Interface edits in a nanobody designed against a MafI family immunity protein

The target was a MafI family immunity protein from Cupriavidus.

Target sequence: MTADPDHYAKLEKLLRDALDQVSTVLPERDKTDVSEYLDYGEYGVAYELLTFVLDKQQIAHPKELRQAGGEMGLLE

Starting nanobody, numbered sequentially along the chain: EVQLVESGGGVVQPGRSLRLSCAASGFTLSEYNMHWVRQAPGKGLEWIGNIRKSGITYYNPSLKSLVTISRDDSTNTLYLQMNSLRAEDTAIYYCARFGELYDYDDGNEHYWGKGTLVTVSS

In silico complex, binder last:
């Protein structure tokens, strides 16, 4: 089964922790967008948007963000 | 020299479709994650979506039903298909390749095209 509830809970926690660590330095729109995607369970999209915003703003990626990417198989 | 050149913009009627192209040179497109973004008049940048080097795509949920990103490795060209265009889709559309921030000496530069204007007007 590809849909493990513990996996999604772990992803959400990692992504919310990552967002919290950088939230004070992100534009309000970007914080809101990432948070909304997490609220809707769009964890892949939340990850991609947060990495895009951090790269655009030249902000270092929190370790929790890299860990979330690893959990989704996106870091290669 | 890394270059990204967008094309395919123009004036279109609401409800129509349009495919934008992004010709990449100086690098192999399939080795990088590529993004489409847009900027409407008087607004900030809006992320449309990406295609990862693996080929997996992610889209802004507000646009997901209207857009498709694809890549042709034989022509080193990135595409954005847009359907059911609306007046609010009027914007300059950019393709972009971003570097990773924690790797200062290796590809942390951001590359943008100069954009292609799409005007949706009745």
């Amino acid at each position: 089964m590809t849909a493990d509830p513990d996996h999604y809970a772990k992803l959400e926690k990692l992504l919310r922790d990552a967002l919290d660590q950088v939230s004070t330095v992100l534009p309000e729109r970007d914080k809101t967008d990432v948070s909304e995607y997490l609220d809707y369970g769009e964890y892949g999209v939340a990850y991609e948007l947060l990495t895009f915003v951090l790269d655009k703003q030249q902000i270092a990626h929190p370790k929790e963000l890299r860990q979330a990417g690893g959990e989704m198989g996106l870091l290669e | 020299e890394v270059q990204l050149v967008e094309s395919g913009g123009g004036v279109v009627q609401p409800g129509r479709s349009l495919r934008l192209s992004c010709a990449a040179s100086g690098f192999t497109l399939s080795e990088y994650n590529m993004h489409w973004v847009r900027q409407a008049p008087g607004k900030g940048l809006e992320w449309i979506g990406n295609i990862r080097k693996s080929g997996i795509t992610y889209y802004n949920p507000s646009l997901k039903s209207l857009v498709t990103i694809s890549r042709d490795d034989s022509t080193n060209t990135l595409y954005l298909q847009m359907n059911s265009l609306r007046a609010e889709d009027t914007a300059i559309y950019y393709c972009a390749r971003f570097g990773e921030l924690y790797d200062y000496d290796d590809g942390n530069e951001h590359y943008w095209g100069k954009g292609t204007l799409v005007t949706v007007s009745s």

All structures were computer models, and the effects on binding were predicted from them rather than measured.

Step 1 changed Arg52 to Lys and Tyr58 to Phe in the binder's CDR2. Arg52 had formed a salt bridge with target Glu48 and rested against Leu74, hydrogen bonding to its backbone, while Tyr58 had covered target Gly44, Val45, Glu48 and Leu74. The variant was predicted to bind much more tightly and became the incumbent, the design on which further edits were made. Lys52 kept both polar interactions and traded packing against Leu74 for contact with target Glu76, and Phe58 covered the same patch as the tyrosine. Lysine may have fitted better between the two glutamates, although this step could not separate the edits.

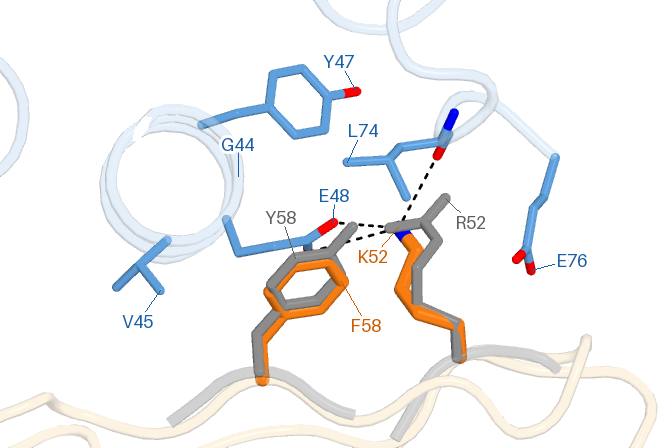
Arg52 to Lys and Tyr58 to Phe beside target Gly44, Val45, Glu48, Leu74 and Glu76, with old side chains gray, new ones orange and target residues blue. Here and below, any dashes link polar atoms that lie close in one sampled model; the discussion ignores those that don't recur across predictions.

Step 2 returned binder Lys52 to Arg, replacing the side chain that engaged target Glu48, Glu76 and the Leu74 backbone. The variant ranked worse and was discarded. Arginine retained the salt bridge and hydrogen bond but lay against Leu74 instead of Glu48 and Glu76. Since both residues are positive, the difference probably came from shape, with lysine's compact amine suiting the site better than a broad guanidinium group.

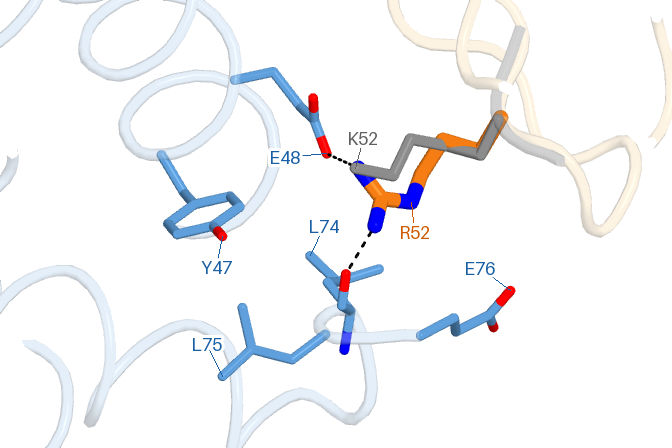
Lys52 to Arg near target Glu48, Leu74 and Glu76.

Step 3 combined Lys52 to Thr with Lys53 to Arg in CDR2. Lys52 had paired with target Glu48, and Lys53 had touched target Glu76 and hydrogen bonded to it through the backbone. Predicted binding was greatly reduced, and neither edit was kept. The variant could not be placed reliably on the target. A short, neutral threonine would be unable to replace the salt bridge, but the neighboring edit may also have contributed.

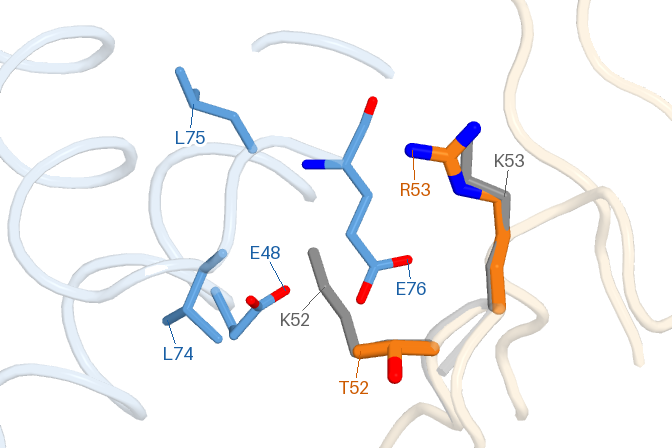
Lys52 to Thr and Lys53 to Arg, superimposed on the earlier pose, with target Glu48, Leu74 and Glu76.

In step 4, the CDR3 edits were Leu101 to Phe and Tyr102 to Glu. The leucine had lain against target Gln58, Ile59 and Ala60, and the tyrosine had grazed target Arg66. Predicted binding was essentially unchanged, so the incumbent stood. Neither new residue held a persistent contact, which suggested that this part of the loop contributed little in that pose.

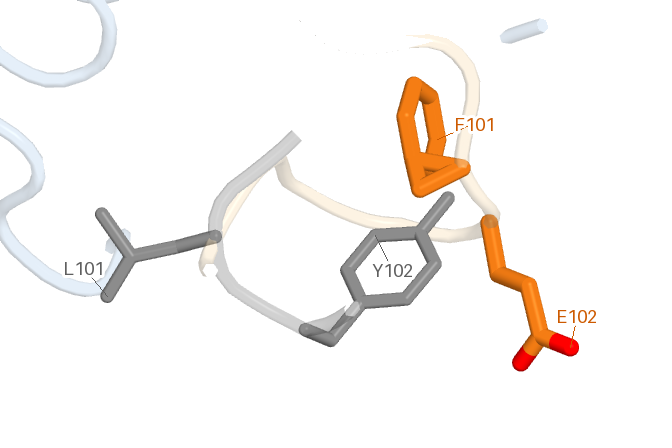
Leu101 to Phe and Tyr102 to Glu, with the old binder superimposed on the new pose.

Step 5 changed binder Lys52 to Leu, removing the amine that bonded to target Glu48 and the Leu74 backbone. This design was far inferior by the score and was dropped. No dependable binding arrangement emerged. Leucine offers hydrocarbon bulk but neither a charge nor a side-chain hydrogen bond donor, so the result implied that this acidic site needed the polar end of the lysine.

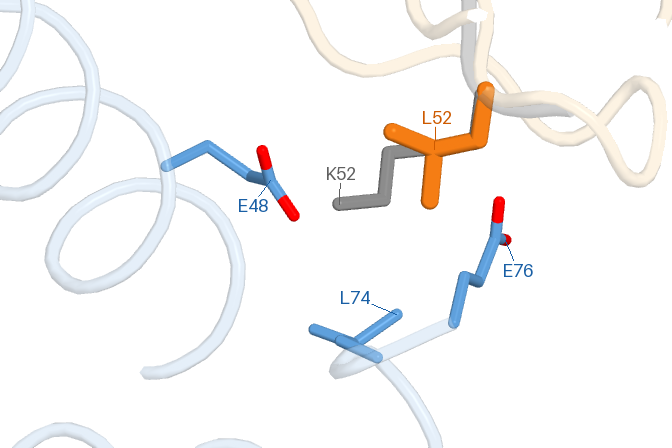
Lys52 to Leu, superimposed on the earlier pose, with target Glu48, Leu74 and Glu76.

Step 6 changed Phe98 to Pro in CDR3, where the aromatic ring had contacted target Phe52 and Asp55. The predicted effect was positive, and the variant became the incumbent. Proline made no lasting contact itself, but the binder shifted. Its His110 and Trp112 now met target Phe52, and its Trp47 gained packing against target Val45. Binder Leu101 left target Gln58 and Ile59, and His110 lost a hydrogen bond to the Asp55 backbone. The benefit was probably indirect: a smaller, more rigid residue may have let other side chains settle around the target's phenyl ring.

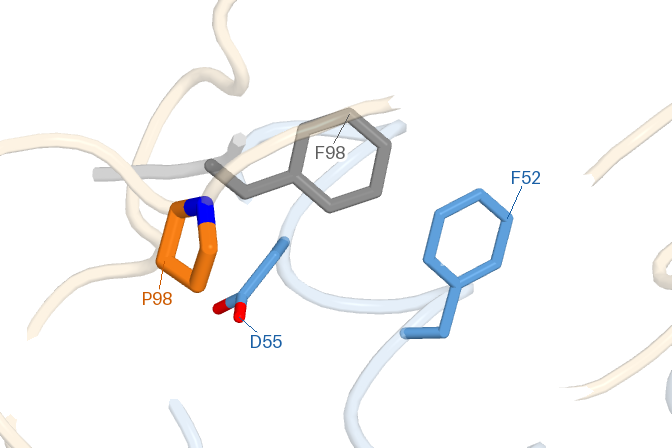
Phe98 to Pro near target Phe52 and Asp55.

Step 7 paired Phe58 to Asn in CDR2 with Asn108 to Tyr in CDR3. Phe58 had covered target Gly44, Val45, Glu48 and Leu74, whereas Asn108 had only brushed target Asp55. The pair ranked much worse and was rejected. The model gave no trustworthy pose. A small polar amide would cover that largely nonpolar patch poorly, making position 58 the likelier cause, though it was not tested alone.

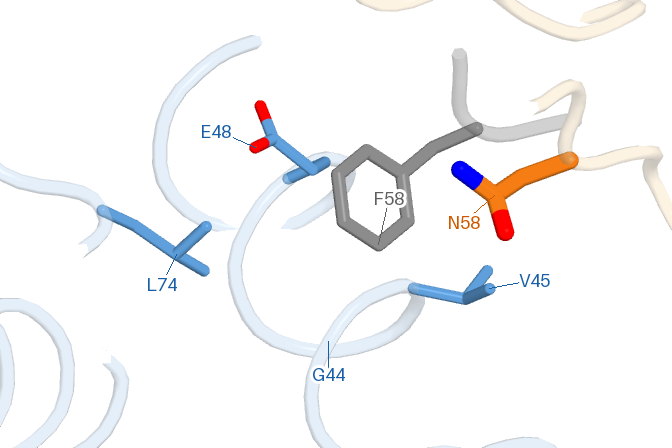
Phe58 to Asn beside target Gly44, Val45, Glu48 and Leu74.

Step 8 changed Ile56 to Arg at a CDR2 position with no consistent target contact. The ranking hardly moved, and isoleucine was retained. Arginine reached target Leu74 in a shifted pose. Binder Pro98 replaced His110 against target Phe52, Leu101 met target Ala60, and His110 regained its bond to the backbone of target Asp55. These exchanges apparently brought no net advantage.

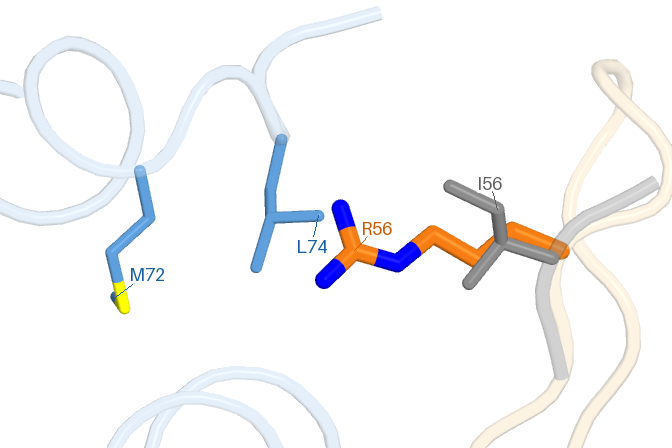
Ile56 to Arg near target Met72 and Leu74.

The binder edits in step 9 were Lys52 to Arg and Gly107 to Arg. In the incumbent's pose, Lys52 formed salt bridges with both target Glu48 and Glu76, while Gly107 in CDR3 had no regular partner. The variant was predicted to bind more weakly and was set aside. Arg52 bridged only to Glu48, and Arg107 found nothing to hold. Contacts also changed at binder Tyr102 and His110, but losing Glu76 was the explanation most consistent with step 2.

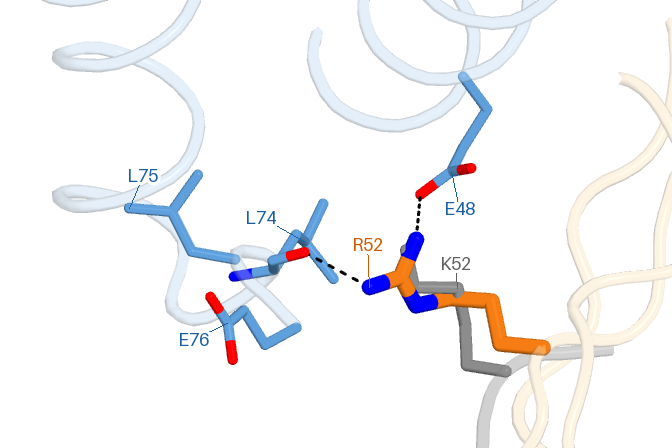
Lys52 to Arg with target Glu48, Leu74, Leu75 and Glu76.

Step 10 changed Tyr102 to Phe in CDR3. In the incumbent, this tyrosine lay against target His61 and hydrogen bonded to it. Predicted binding was reduced, and tyrosine stayed. Phenylalanine kept no stable contact, suggesting that the hydroxyl had anchored the ring. The tolerance seen in step 4 dated from before the Pro98 shift, when Tyr102 had not yet engaged His61.

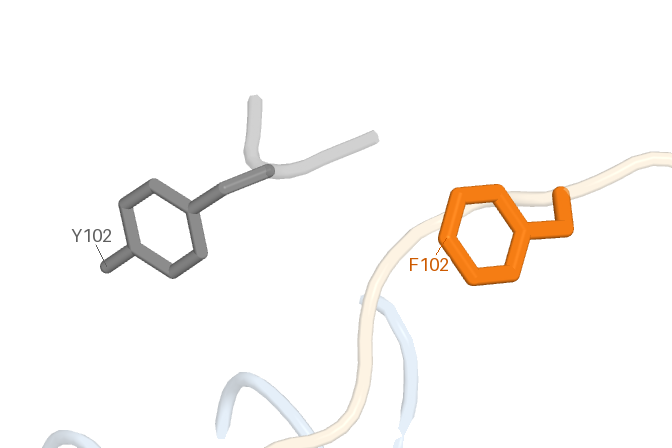
Tyr102 to Phe, with the old binder superimposed on the new pose.

Step 11 changed Asn108 to His and Glu109 to Arg in CDR3. Both original residues had lightly touched target Asp55, and Glu109 had also grazed Gln58. The predicted effect was neutral, leaving the incumbent in place. His108 just reached target Gln58, and Arg109 had no settled contact. Elsewhere, gains at binder Pro98 and Leu101 came with lost packing at Lys53 and an exchange at His110. The edited positions seemed too peripheral for even a charge reversal to matter.

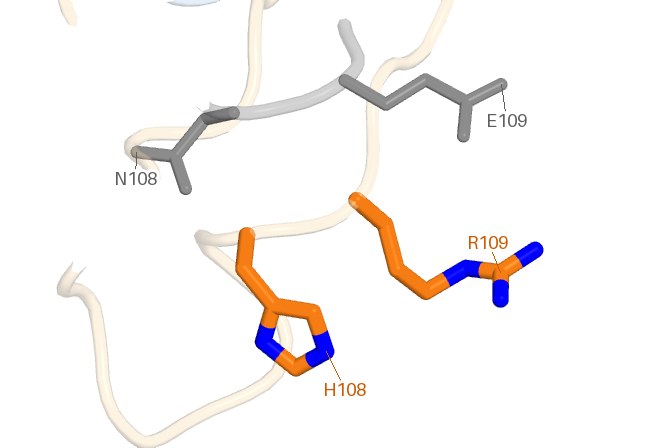
Asn108 to His and Glu109 to Arg, with the old binder superimposed on the new pose.

Step 12 replaced two acidic CDR3 residues, changing Asp106 to Tyr and Glu109 to Asn. Asp106 had lacked a stable partner, and Glu109 had skimmed target Asp55 and Gln58. The variant ranked about level with the incumbent and was not adopted. Neither replacement engaged the target consistently, so these charges were probably dispensable.

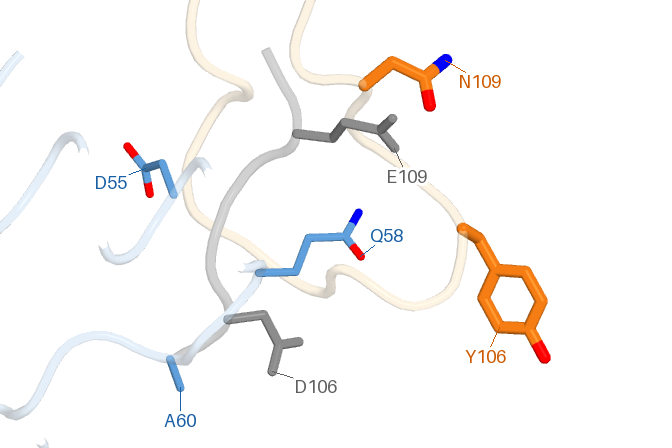
Asp106 to Tyr and Glu109 to Asn, with target Asp55, Gln58 and Ala60.

Step 13 changed Asn33 to Arg in CDR1, where the asparagine had made marginal contact with target Glu76. Predicted binding stayed about the same, and the edit was not carried forward. The pose shifted, with binder Arg33, Lys52 and His110 hydrogen bonding to the backbones of target Leu75, Glu76 and Asp55, respectively. Binder Lys53 lost its packing against Glu76, and Pro98 replaced His110 at target Phe52. The new bonds may only have offset the losses.

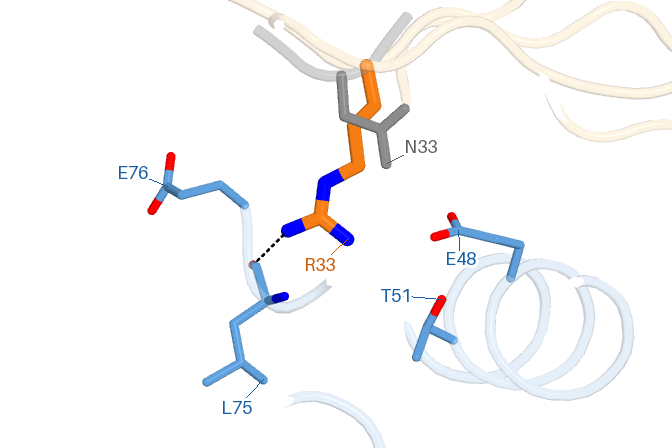
Asn33 to Arg near target Glu48, Thr51, Leu75 and Glu76.

Step 14 combined binder Phe58 to Pro with His110 to Ala. Phe58 had covered the patch around target Gly44 and Val45, and His110 had rested against target Phe52 and Asp55. The predicted effect was strongly negative, and both edits were discarded. Pro58 retained only a faint contact with target Leu74, and Ala110 touched only Asp55. The binder moved and made some new contacts, but its His35 and Trp47 came away from target Phe52. Shrinking both rings probably undermined two packing sites at once, in proportions that could not be separated.

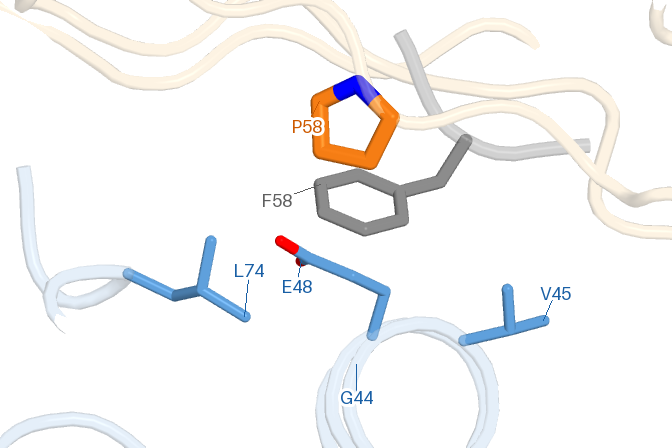
Phe58 to Pro beside target Gly44, Val45, Glu48 and Leu74.

Step 15 changed binder Asn33 to Asp, again replacing the amide that grazed target Glu76. The variant was predicted to bind much more weakly and was rejected. Aspartate placed a negative charge close to target Glu48, and binder His110 lost its contacts with target Phe52 and Asp55. Because aspartate and asparagine are nearly the same size, and the larger arginine had been tolerated, charge repulsion was the likely cause.

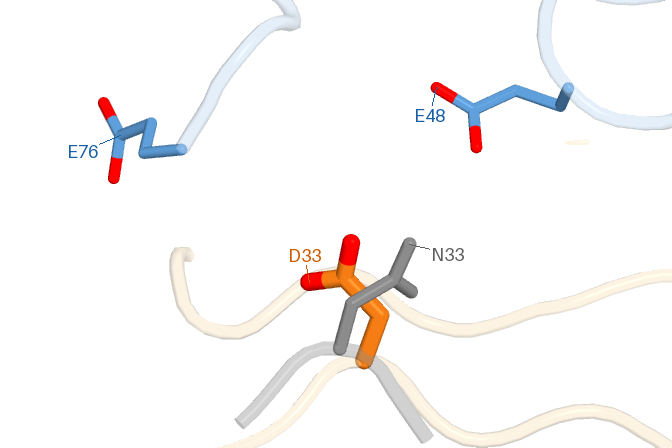
Asn33 to Asp near target Glu48 and Glu76.

Step 16 tested binder Lys52 to Arg alone on the Pro98 incumbent, in which lysine bridged target Glu48 and Glu76. The result was inferior by the score, so lysine remained. Arginine held Glu48 and Leu74 but not Glu76. This supported the reading of step 9, since the disadvantage appeared without any edit at position 107.

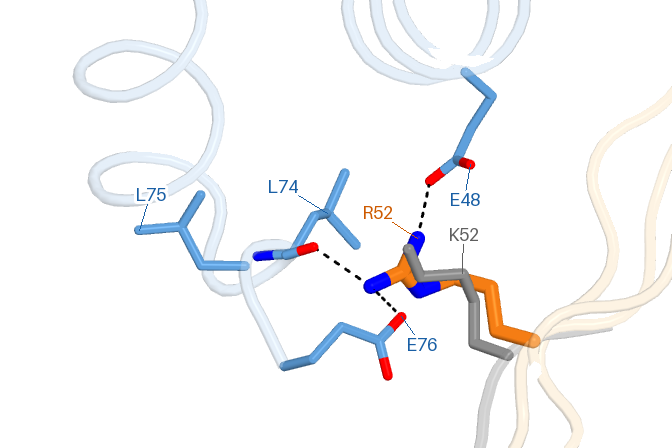
Lys52 to Arg among target Glu48, Leu74, Leu75 and Glu76.

Step 17 changed Tyr59 to Leu in CDR2 and Asn108 to Tyr in CDR3, residues that had brushed target Val45 and Asp55, respectively. There was no appreciable change in rank, and the incumbent was kept. Leu59 remained at the edge of Val45, Tyr108 made a backbone hydrogen bond to Asp55, and binder Lys53 lost packing against target Glu76. The tolerance of Tyr108 here pointed further to the loss of Phe58 as the problem in step 7.

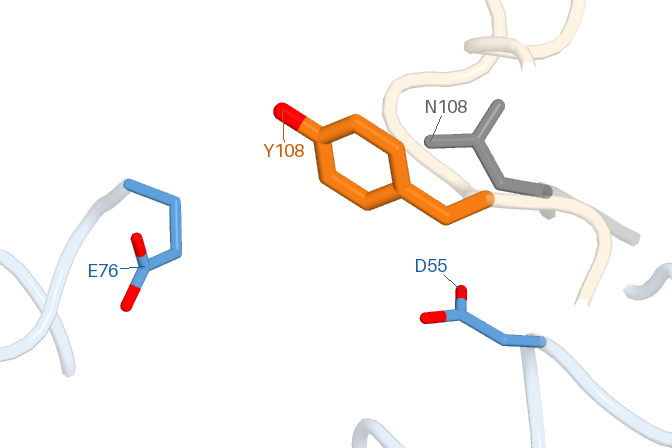
Asn108 to Tyr with target Asp55 and Glu76.

Step 18 changed Tyr104 to Trp in CDR3, where the tyrosine had scarcely reached target Ala60. The two designs were comparable by the score, and the edit was not retained. Tryptophan contacted target His61, Arg66 and Leu75 and formed a main-chain hydrogen bond with His61, while binder Asn108 settled against target Asp55. The contacts did not explain why this larger footprint brought no gain.

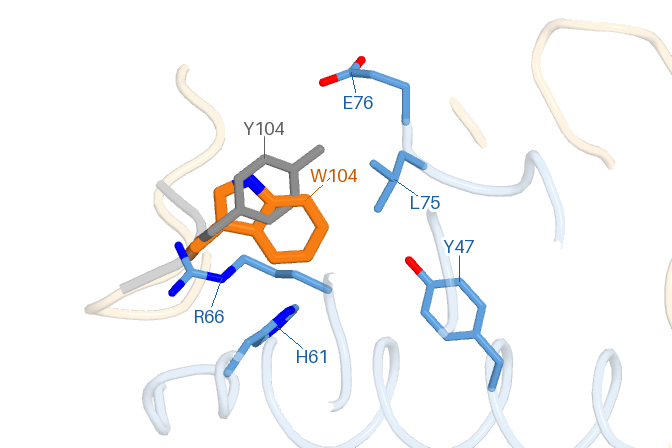
Tyr104 to Trp near target His61, Arg66 and Leu75.

Step 19 combined Lys52 to Arg with Phe58 to Ile in CDR2. The lysine had bridged target Glu48 and Glu76, and the phenylalanine had covered target Gly44, Val45, Glu48 and Leu74. Predicted binding was sharply reduced, and the incumbent stood. No reliable pose was obtained. The drop exceeded that for arginine alone, suggesting that a branched aliphatic side chain could not substitute for the flat ring, despite being hydrophobic.

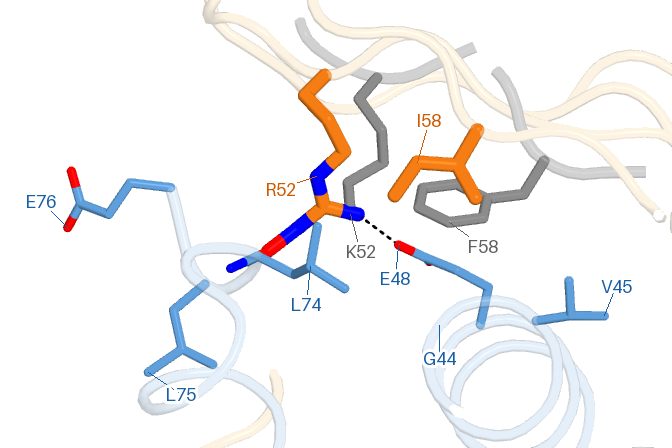
Lys52 to Arg and Phe58 to Ile with target Gly44, Val45, Glu48, Leu74 and Glu76.

The best design overall was the one from step 6, carrying Arg52 to Lys, Tyr58 to Phe and Phe98 to Pro. It ranked far better than the starting nanobody, and its interface was predicted with moderate confidence.

Final sequence: EVQLVESGGGVVQPGRSLRLSCAASGFTLSEYNMHWVRQAPGKGLEWIGNIKKSGITFYNPSLKSLVTISRDDSTNTLYLQMNSLRAEDTAIYYCARPGELYDYDDGNEHYWGKGTLVTVSS

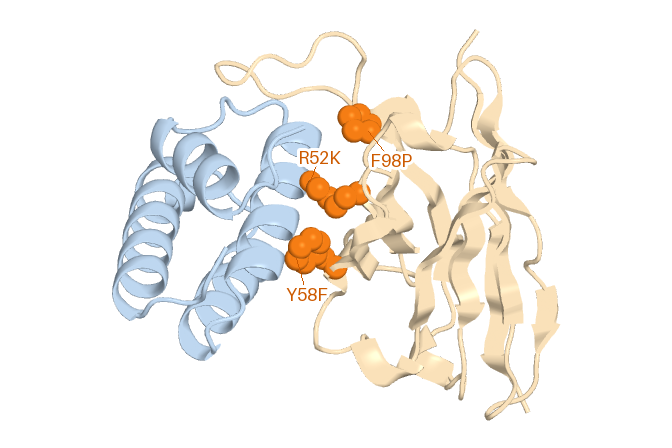
The final complex, with the target pale blue, the binder pale orange and side chains that differ from the start shown as orange spheres.

The predictions favored a binder that met target Glu48 and Glu76 with lysine at position 52 and covered the adjoining Gly44, Val45 and Leu74 patch with an aromatic ring at position 58. They also favored proline at binder position 98 and, in the resulting pose, a tyrosine at 102 able to hydrogen bond to target His61. Target Phe52 was surrounded by binder His35, Val37, Trp47, His110 and Trp112. Binder Glu46, Asn50 and Asn60 added polar contacts with target Arg29, Glu48 and Tyr37, respectively, although they were never varied.

The choices to avoid in the binder, according to the models, were a negative charge at position 33, an uncharged residue or, less severely, arginine at 52, and removal of the Tyr102 hydroxyl once it engaged the target. Nonaromatic residues at 58 also appeared unfavorable, on evidence from paired edits only. The substitutions tried at 56, 59, 101, 104 and 106 to 109 offered no predicted advantage, even when they added contacts.